# Shaping a minibinder against Trichoderma Ecp2

Our target is an Ecp2 effector protein domain-containing protein from Trichoderma.

Target sequence: MRSSVYAAAFFSLVTLGFAAECHPKVDPIPTFSLSDGRNLQNDVHGNQFQPPLEFPLTIDPAHTASFSVGSAIACIENAYSYESTRIGQTDLANAIQNIMDECDNGDGTTKGGKVDIIGDNGLPLEVLIQDRSLGCEN

Starting binder: MPLREFYAELLAAKNEPGRSPWQRRRARRRYIRIGMRIVLEYYPEDDPRARELLRLFDRYKLSPEDDDATEAEIERAIRELLAQ

Predicted complex (target, then binder):
Amino acid sequence: MRSSVYAAAFFSLVTLGFAAECHPKVDPIPTFSLSDGRNLQNDVHGNQFQPPLEFPLTIDPAHTASFSVGSAIACIENAYSYESTRIGQTDLANAIQNIMDECDNGDGTTKGGKVDIIGDNGLPLEVLIQDRSLGCEN
Amino acid sequence: MPLREFYAELLAAKNEPGRSPWQRRRARRRYIRIGMRIVLEYYPEDDPRARELLRLFDRYKLSPEDDDATEAEIERAIRELLAQ
């Protein structure tokens, strides 16, 4: 990472809306394959699922949508009680990319993490990537 | 699951030791989500006690980890719904 006045300001602005929070390394949760997380990112970007996902993806109040590739699961949660929130394909792929970039252990593994993204109605959705064995209700 | 069973589980989970701050935040979100789904499924949209509980759930999700006041309001609101 090269630091300069412009680069530092750019990083600050970019991370405010999509700053990923990684699972703490000290927590006793399983690691999973970084390549599976990248495949998940790519499958969202190209909508390679069978059947294809329908975008914008609608998440009802108090519900979570999920999908997985290999050892990786993505969980998209609407934690609010009063309206459905929708997320576009590009925004979701970018959120997953941010998590995979930030939460890389450097050895081909990751514990994953989460990022909030703003849905079409101005409410946040939580995008969580973690080992598939954890599901989305942890 | 009915609100009564949820309340019993909520009380049992409050005393779980040894969780990290991350784990406690995840647990809080999980319980709020379950509670919201129960209220939305089992109570009319215009029930003022149910609407108050949903409002409290929305607030608590945004609260700092040690928001005992909002927790107490939630527990009271649950008991009022169960008393019907």
């Amino acid at each position: 990472m090269r630091s300069s006045v412009y680069a530092a300001a750019f990083f600050s602005l970019v991370t405010l809306g999509f700053a990923a929070e990684c699972h703490p390394k000290v927590d006793p949760i399983p690691t999973f394959s970084l390549s599976d997380g990248r495949n998940l990112q790519n499958d969202v970007h190209g909508n390679q699922f069978q059947p294809p996902l329908e975008f914008p993806l609608t998440i009802d109040p108090a519900h979570t949508a999920s999908f997985s590739v290999g050892s990786a699961i993505a969980c998209i949660e609407n934690a609010y009680s009063y309206e459905s929130t929708r997320i576009g394909q590009t925004d979701l792929a970018n959120a997953i990319q941010n998590i995979m970039d930030e939460c890389d252990n450097g050895d081909g593994t990751t514990k994953g993490g989460k990022v909030d993204i703003i849905g079409d109605n101005g409410l946040p959705l939580e995008v969580l990537i973690q080992d598939r064995s954890l599901g989305c209700e942890n | 699951m009915p609100l009564r069973e949820f309340y019993a589980e909520l009380l049992a989970a409050k005393n779980e030791p040894g969780r990290s701050p991350w784990q406690r935040r995840r647990a809080r979100r999980r319980y709020i989500r379950i509670g919201m789904r129960i209220v939305l499924e089992y109570y009319p949209e215009d029930d003022p006690r149910a609407r108050e509980l949903l409002r409290l759930f929305d607030r608590y999700k945004l609260s700092p980890e040690d928001d005992d006041a909002t927790e107490a309001e939630i527990e009271r609101a649950i008991r009022e719904l169960l008393a019907q």

Every structure and outcome here is a computer prediction of the interface, not a laboratory measurement.

## Round 1

We begin with Trp22Phe + Arg79Ala, and predicted binding is reduced. The binder's Trp22, in helix 2, rests against the target's Glu21 to Pro24 and Lys114, hydrogen-bonding to His23. Phenylalanine cannot make that bond, while binder Arg79 has no stable contact to lose. The variant cannot be placed reliably, so the cause stays open.

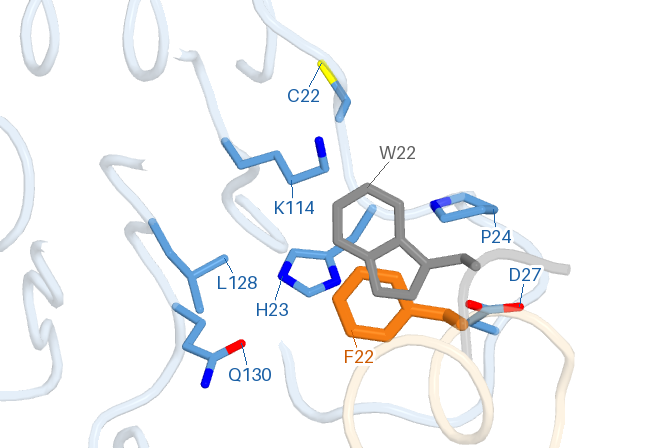
Trp22Phe near target Cys22, His23, Pro24 and Lys114, with the old side chain gray, the new one orange and target residues blue. In every panel, a dashed line is a polar contact in that particular model; the text counts only contacts that most of the models share.

## Round 2

Arg25His + Arg33Trp ranks far worse. Both binder arginines form salt bridges, Arg25 with the target's Glu21 and Arg33 with its Glu77 and Glu137. No dependable complex emerges, plausibly because an acidic surface loses its positive partners.

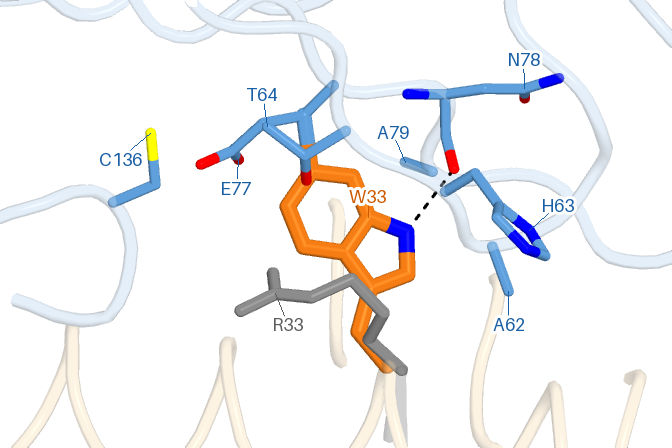
Arg33Trp beside target Ala62, Glu77 and Ala79.

## Round 3

Asp58Pro + Leu62Arg ranks worse, with an uncertain binding position. In helix 3, the binder's Asp58 hydrogen-bonds to the backbone and side chain of target Ser81, while Leu62 just grazes target Tyr80. Proline would remove those bonds and may distort the helix.

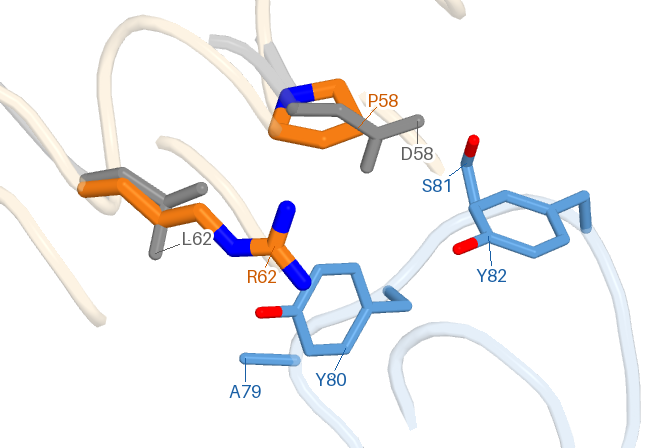
Asp58Pro + Leu62Arg, overlaid on the earlier pose, near target Tyr80 and Ser81.

## Round 4

With Arg29Tyr + Lys61Glu, predicted binding is greatly reduced. The binder's Arg29 pairs with target Glu77 and Glu126, and its Lys61 bonds to the backbone of target Ala79. The new arrangement is unresolved, but again we have removed positive charge facing an acidic target.

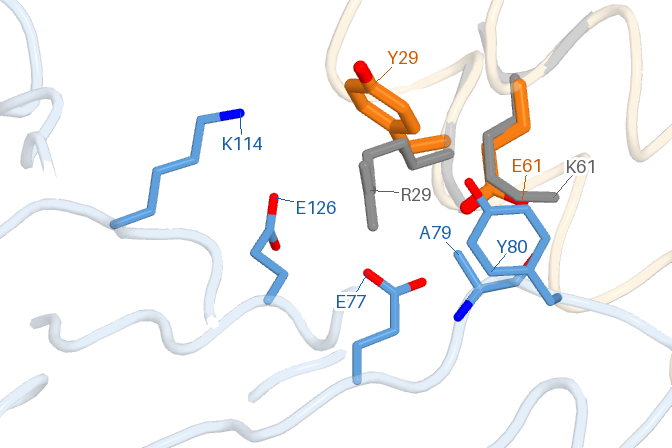
Arg29Tyr + Lys61Glu, overlaid on the earlier pose, near target Glu77, Ala79 and Glu126.

## Round 5

Trp22Phe + Ile34Arg + Met36Ile + Lys61Ala ranks better and becomes our template, the design we build on. On the binder, Phe22 keeps tryptophan's packing without the hydrogen bond, and Ile36 sits against target Ala62 and Ser81 as methionine did. Ala61 gives up the bond to target Ala79, and Arg34 makes no lasting contact. Meanwhile, binder Arg29 trades target Glu77 for Asp116.

Notice that Trp22Phe also appeared in round 1, with the opposite result. We cannot credit any single mutation.

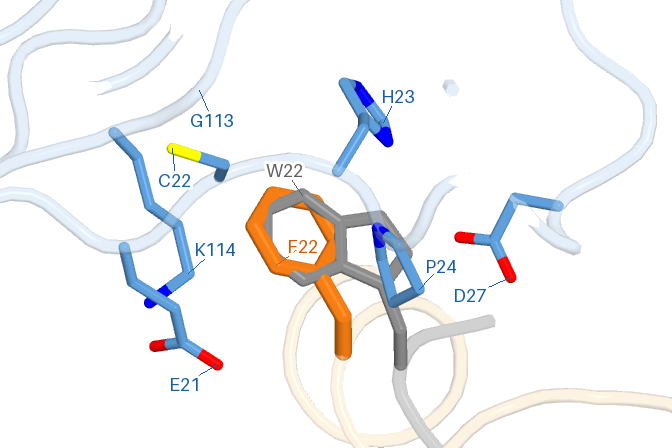
Trp22Phe against target Glu21 to Pro24 and Lys114.

## Round 6

Predicted binding is reduced by Arg26Leu + Arg33Lys + Leu54Asn + Asp58Thr. The binder's Leu26 touches target Leu128 but forfeits the salt bridges to Glu77 and Glu126, and its Lys33 loses the bridge to Glu77. Binder Asn54 gains hydrogen bonds to target Ser81 and Tyr82, and Thr58 bonds to Ala79 and Ser81. These gains apparently cannot offset the lost charge pairs.

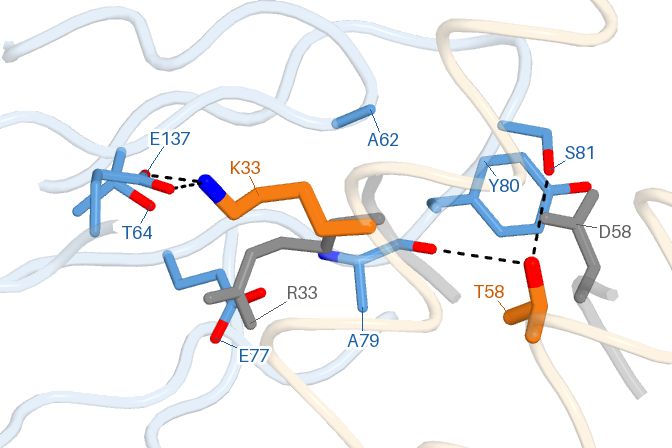
Arg33Lys + Asp58Thr near target Glu77, Ala79 and Ser81.

## Round 7

Arg29Glu + Ala61Glu ranks far worse, and no trustworthy placement results. The binder's Arg29 bridges target Asp116 and Glu126, so a glutamate there would probably be repelled. The other new acid replaces an alanine that only brushes target Ala79.

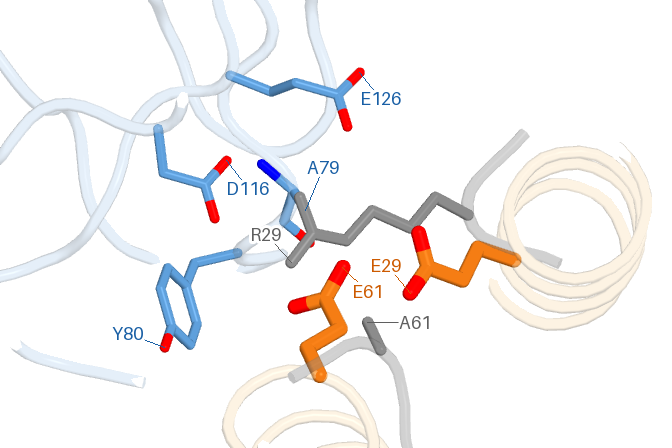
Arg29Glu + Ala61Glu with target Ala79, Tyr80, Asp116 and Glu126.

## Round 8

Glu45Ala + Leu62Ala improves predicted binding, and we carry both forward. The binder's loop position 45 has no consistent contact before or after. Shortening its Leu62 loosens the contact with target Tyr80, which binder Ala61 now meets. A closer fit or the loss of negative charge might help, but the contacts do not settle it.

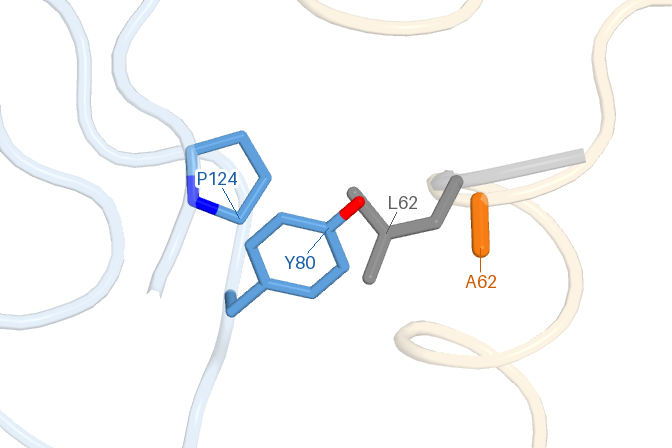
Leu62Ala near target Tyr80 and Pro124.

## Round 9

Ser20Asp + Gln23Gly + Arg29Glu + Arg30Gly ranks far worse, without a credible complex. In the template, Ser20 and Gln23 contact target Asp27, and Arg30 bonds to the backbone of target Glu137. Acids at 20 and 29 would face target acids, and the glycines probably weaken helix 2.

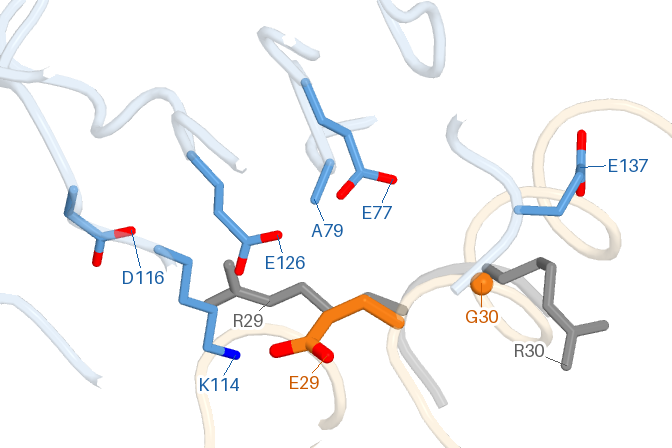
Arg29Glu + Arg30Gly near target Asp116, Glu126 and Glu137.

## Round 10

The pair Gln23Arg + Asp58Asn ranks worse. The binder's Arg23 still touches target Asp27, though without a salt bridge. Its Asn58 keeps the hydrogen bonds to target Ser81, with slightly less packing. Aspartate's charge may strengthen those bonds, but such similar contacts explain little.

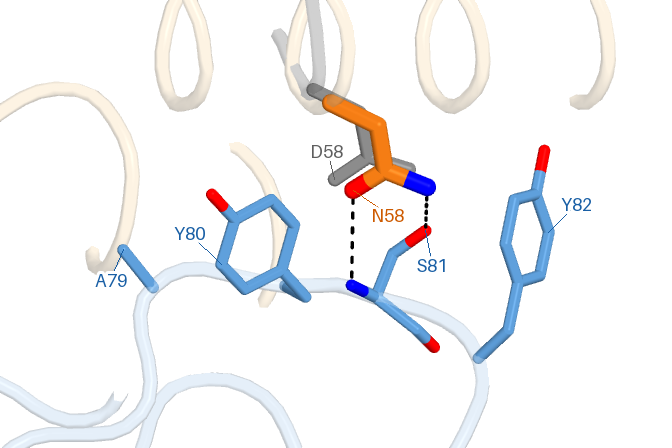
Asp58Asn beside target Tyr80, Ser81 and Tyr82.

## Round 11

For Phe22Tyr + Gln23Glu + Arg26Asn + Leu40Ile, predicted binding is sharply reduced. The binder's Tyr22 shifts from target Glu21, Cys22 and Lys114 toward Asp27 and Ile29, and its Glu23 leaves Asp27. Binder Asn26 loses all of arginine's contacts, while Ile40 remains peripheral. The salt bridges from binder Arg25 to Glu21 and from Arg29 to Asp116 also disappear, suggesting that this end of helix 2 has slipped.

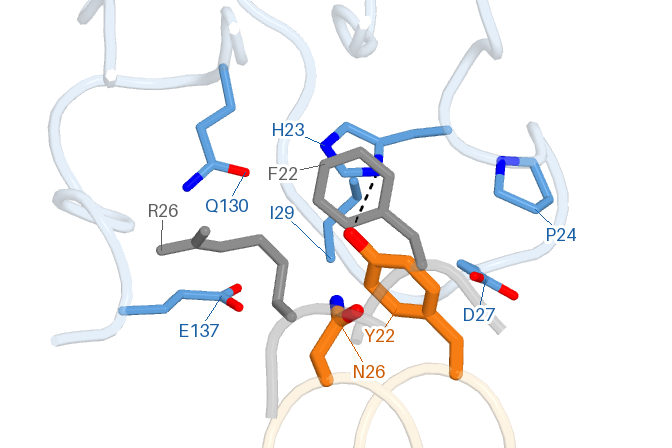
Phe22Tyr + Arg26Asn, with the old binder overlaid on the new pose, near target His23, Pro24, Asp27 and Ile29.

## Round 12

Arg29Ile + Asp58Gln ranks far worse, and its position on the target is doubtful. Isoleucine at binder position 29 offers no charge to target Asp116 and Glu126. Glutamine at 58 may be too long for aspartate's fit against target Ser81.

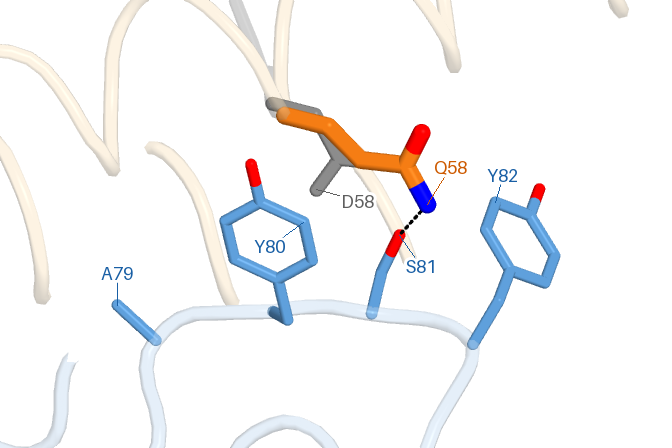
Asp58Gln near target Ala79 to Tyr82.

## Round 13

Arg29Lys + Leu40Arg ranks better and becomes the template. The binder's Lys29 gives up the bridges to target Asp116 and Glu126 and lies against Ala79. Where Leu40 hardly reached the target, binder Arg40 meets Pro61 and hydrogen-bonds to the backbone of Ser81.

So those bridges are dispensable here. Perhaps keeping a positive charge at 29 is enough, with Arg40 adding an anchor, though we cannot separate the two.

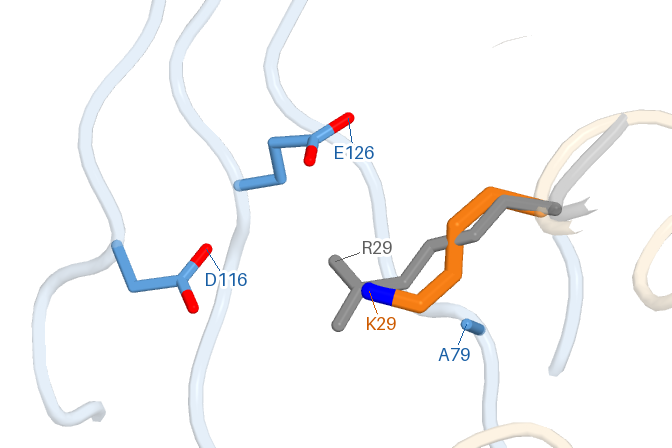
Arg29Lys with target Ala79, Asp116 and Glu126.

## Round 14

Arg25Asp + Leu82Val leaves predicted binding essentially unchanged, so we keep the template. The binder's Arg25 pairs with target Glu21 but sits near the like-charged Lys114. Asp25 pairs with Lys114 but sits near Glu126, so the effects plausibly cancel. Binder position 82 stays out of steady contact.

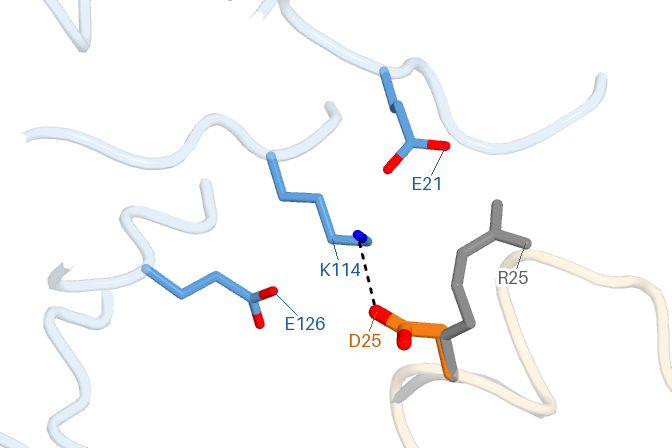
Arg25Asp among target Glu21, Lys114 and Glu126.

## Round 15

Phe22Trp + Arg30Ile + Arg33Ile + Asp58Glu ranks far worse and yields no reliable arrangement. Tryptophan was accommodated at the start, so suspicion falls more on the others. The binder's isoleucines cannot reproduce the bonds to target Glu137 and Glu77, and its Glu58 may overreach target Ser81.

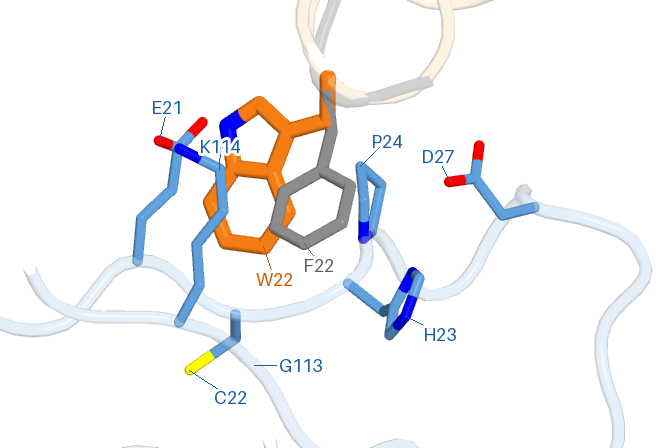
Phe22Trp, overlaid on the earlier pose, near target Glu21 to Pro24 and Lys114.

## Round 16

With Arg30Tyr + Ala61Ile, predicted binding is much reduced. The binder's Tyr30 still touches target Glu137 but loses the backbone hydrogen bond and the positive charge. Binder Ile61 contacts target Ala79 as well as Tyr80, while Lys29 leaves Ala79. Either the loss of arginine or crowding at 61 could be responsible.

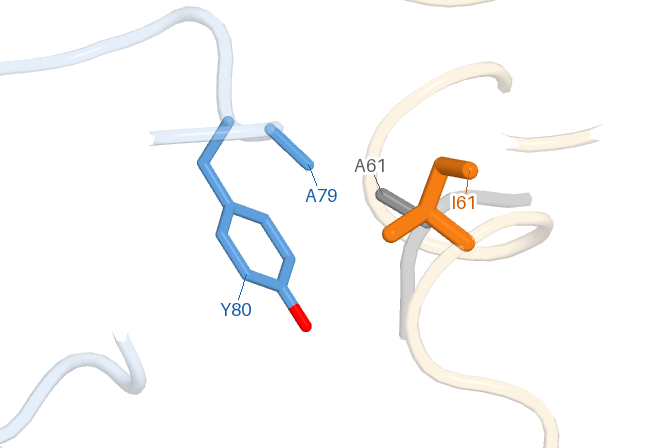
Ala61Ile beside target Ala79 and Tyr80.

## What this target wants

Our best design is the template from round 13, which ranks far better than the start and has a confidently predicted interface. It carries Trp22Phe + Ile34Arg + Met36Ile + Leu40Arg + Arg29Lys + Glu45Ala + Lys61Ala + Leu62Ala.

Final binder: MPLREFYAELLAAKNEPGRSPFQRRRARKRYIRRGIRIVREYYPADDPRARELLRLFDRYAASPEDDDATEAEIERAIRELLAQ

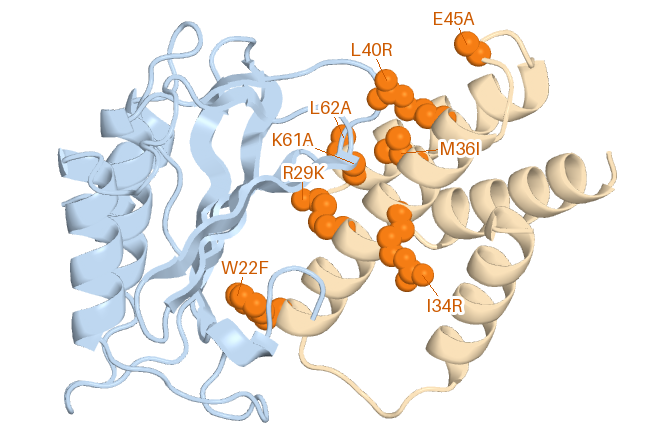
The final complex, with the target pale blue, the binder pale orange and side chains that differ from the start as orange spheres.

Mutations always came in groups, so our lessons are inferences. The predictions favor a positively charged face on the binder's helix 2: Arg26 toward target Glu77 and Glu126, Arg30 at Glu137, Arg33 at Glu77, and lysine or arginine at 29. Position 25, facing mixed charges, tolerates either sign.

At one end of that helix, they favor a plain aromatic ring, Phe22, against the target's Glu21 to Pro24, with binder Ser20 and Gln23 meeting Asp27. At the other, binder Ile36, Arg37 and Arg40 cover the target's Pro61 to His63 and Ser81. On helix 3, they favor the short, acidic Asp58 bonded to target Ser81, with Leu54 alongside and small alanines at 61 and 62 near target Tyr80.

The predictions argue against removing positive charge at binder positions 26, 29, 30 or 33, replacing Asp58, or putting glutamate or isoleucine at 61. Every variant that does so ranks worse than the design it came from.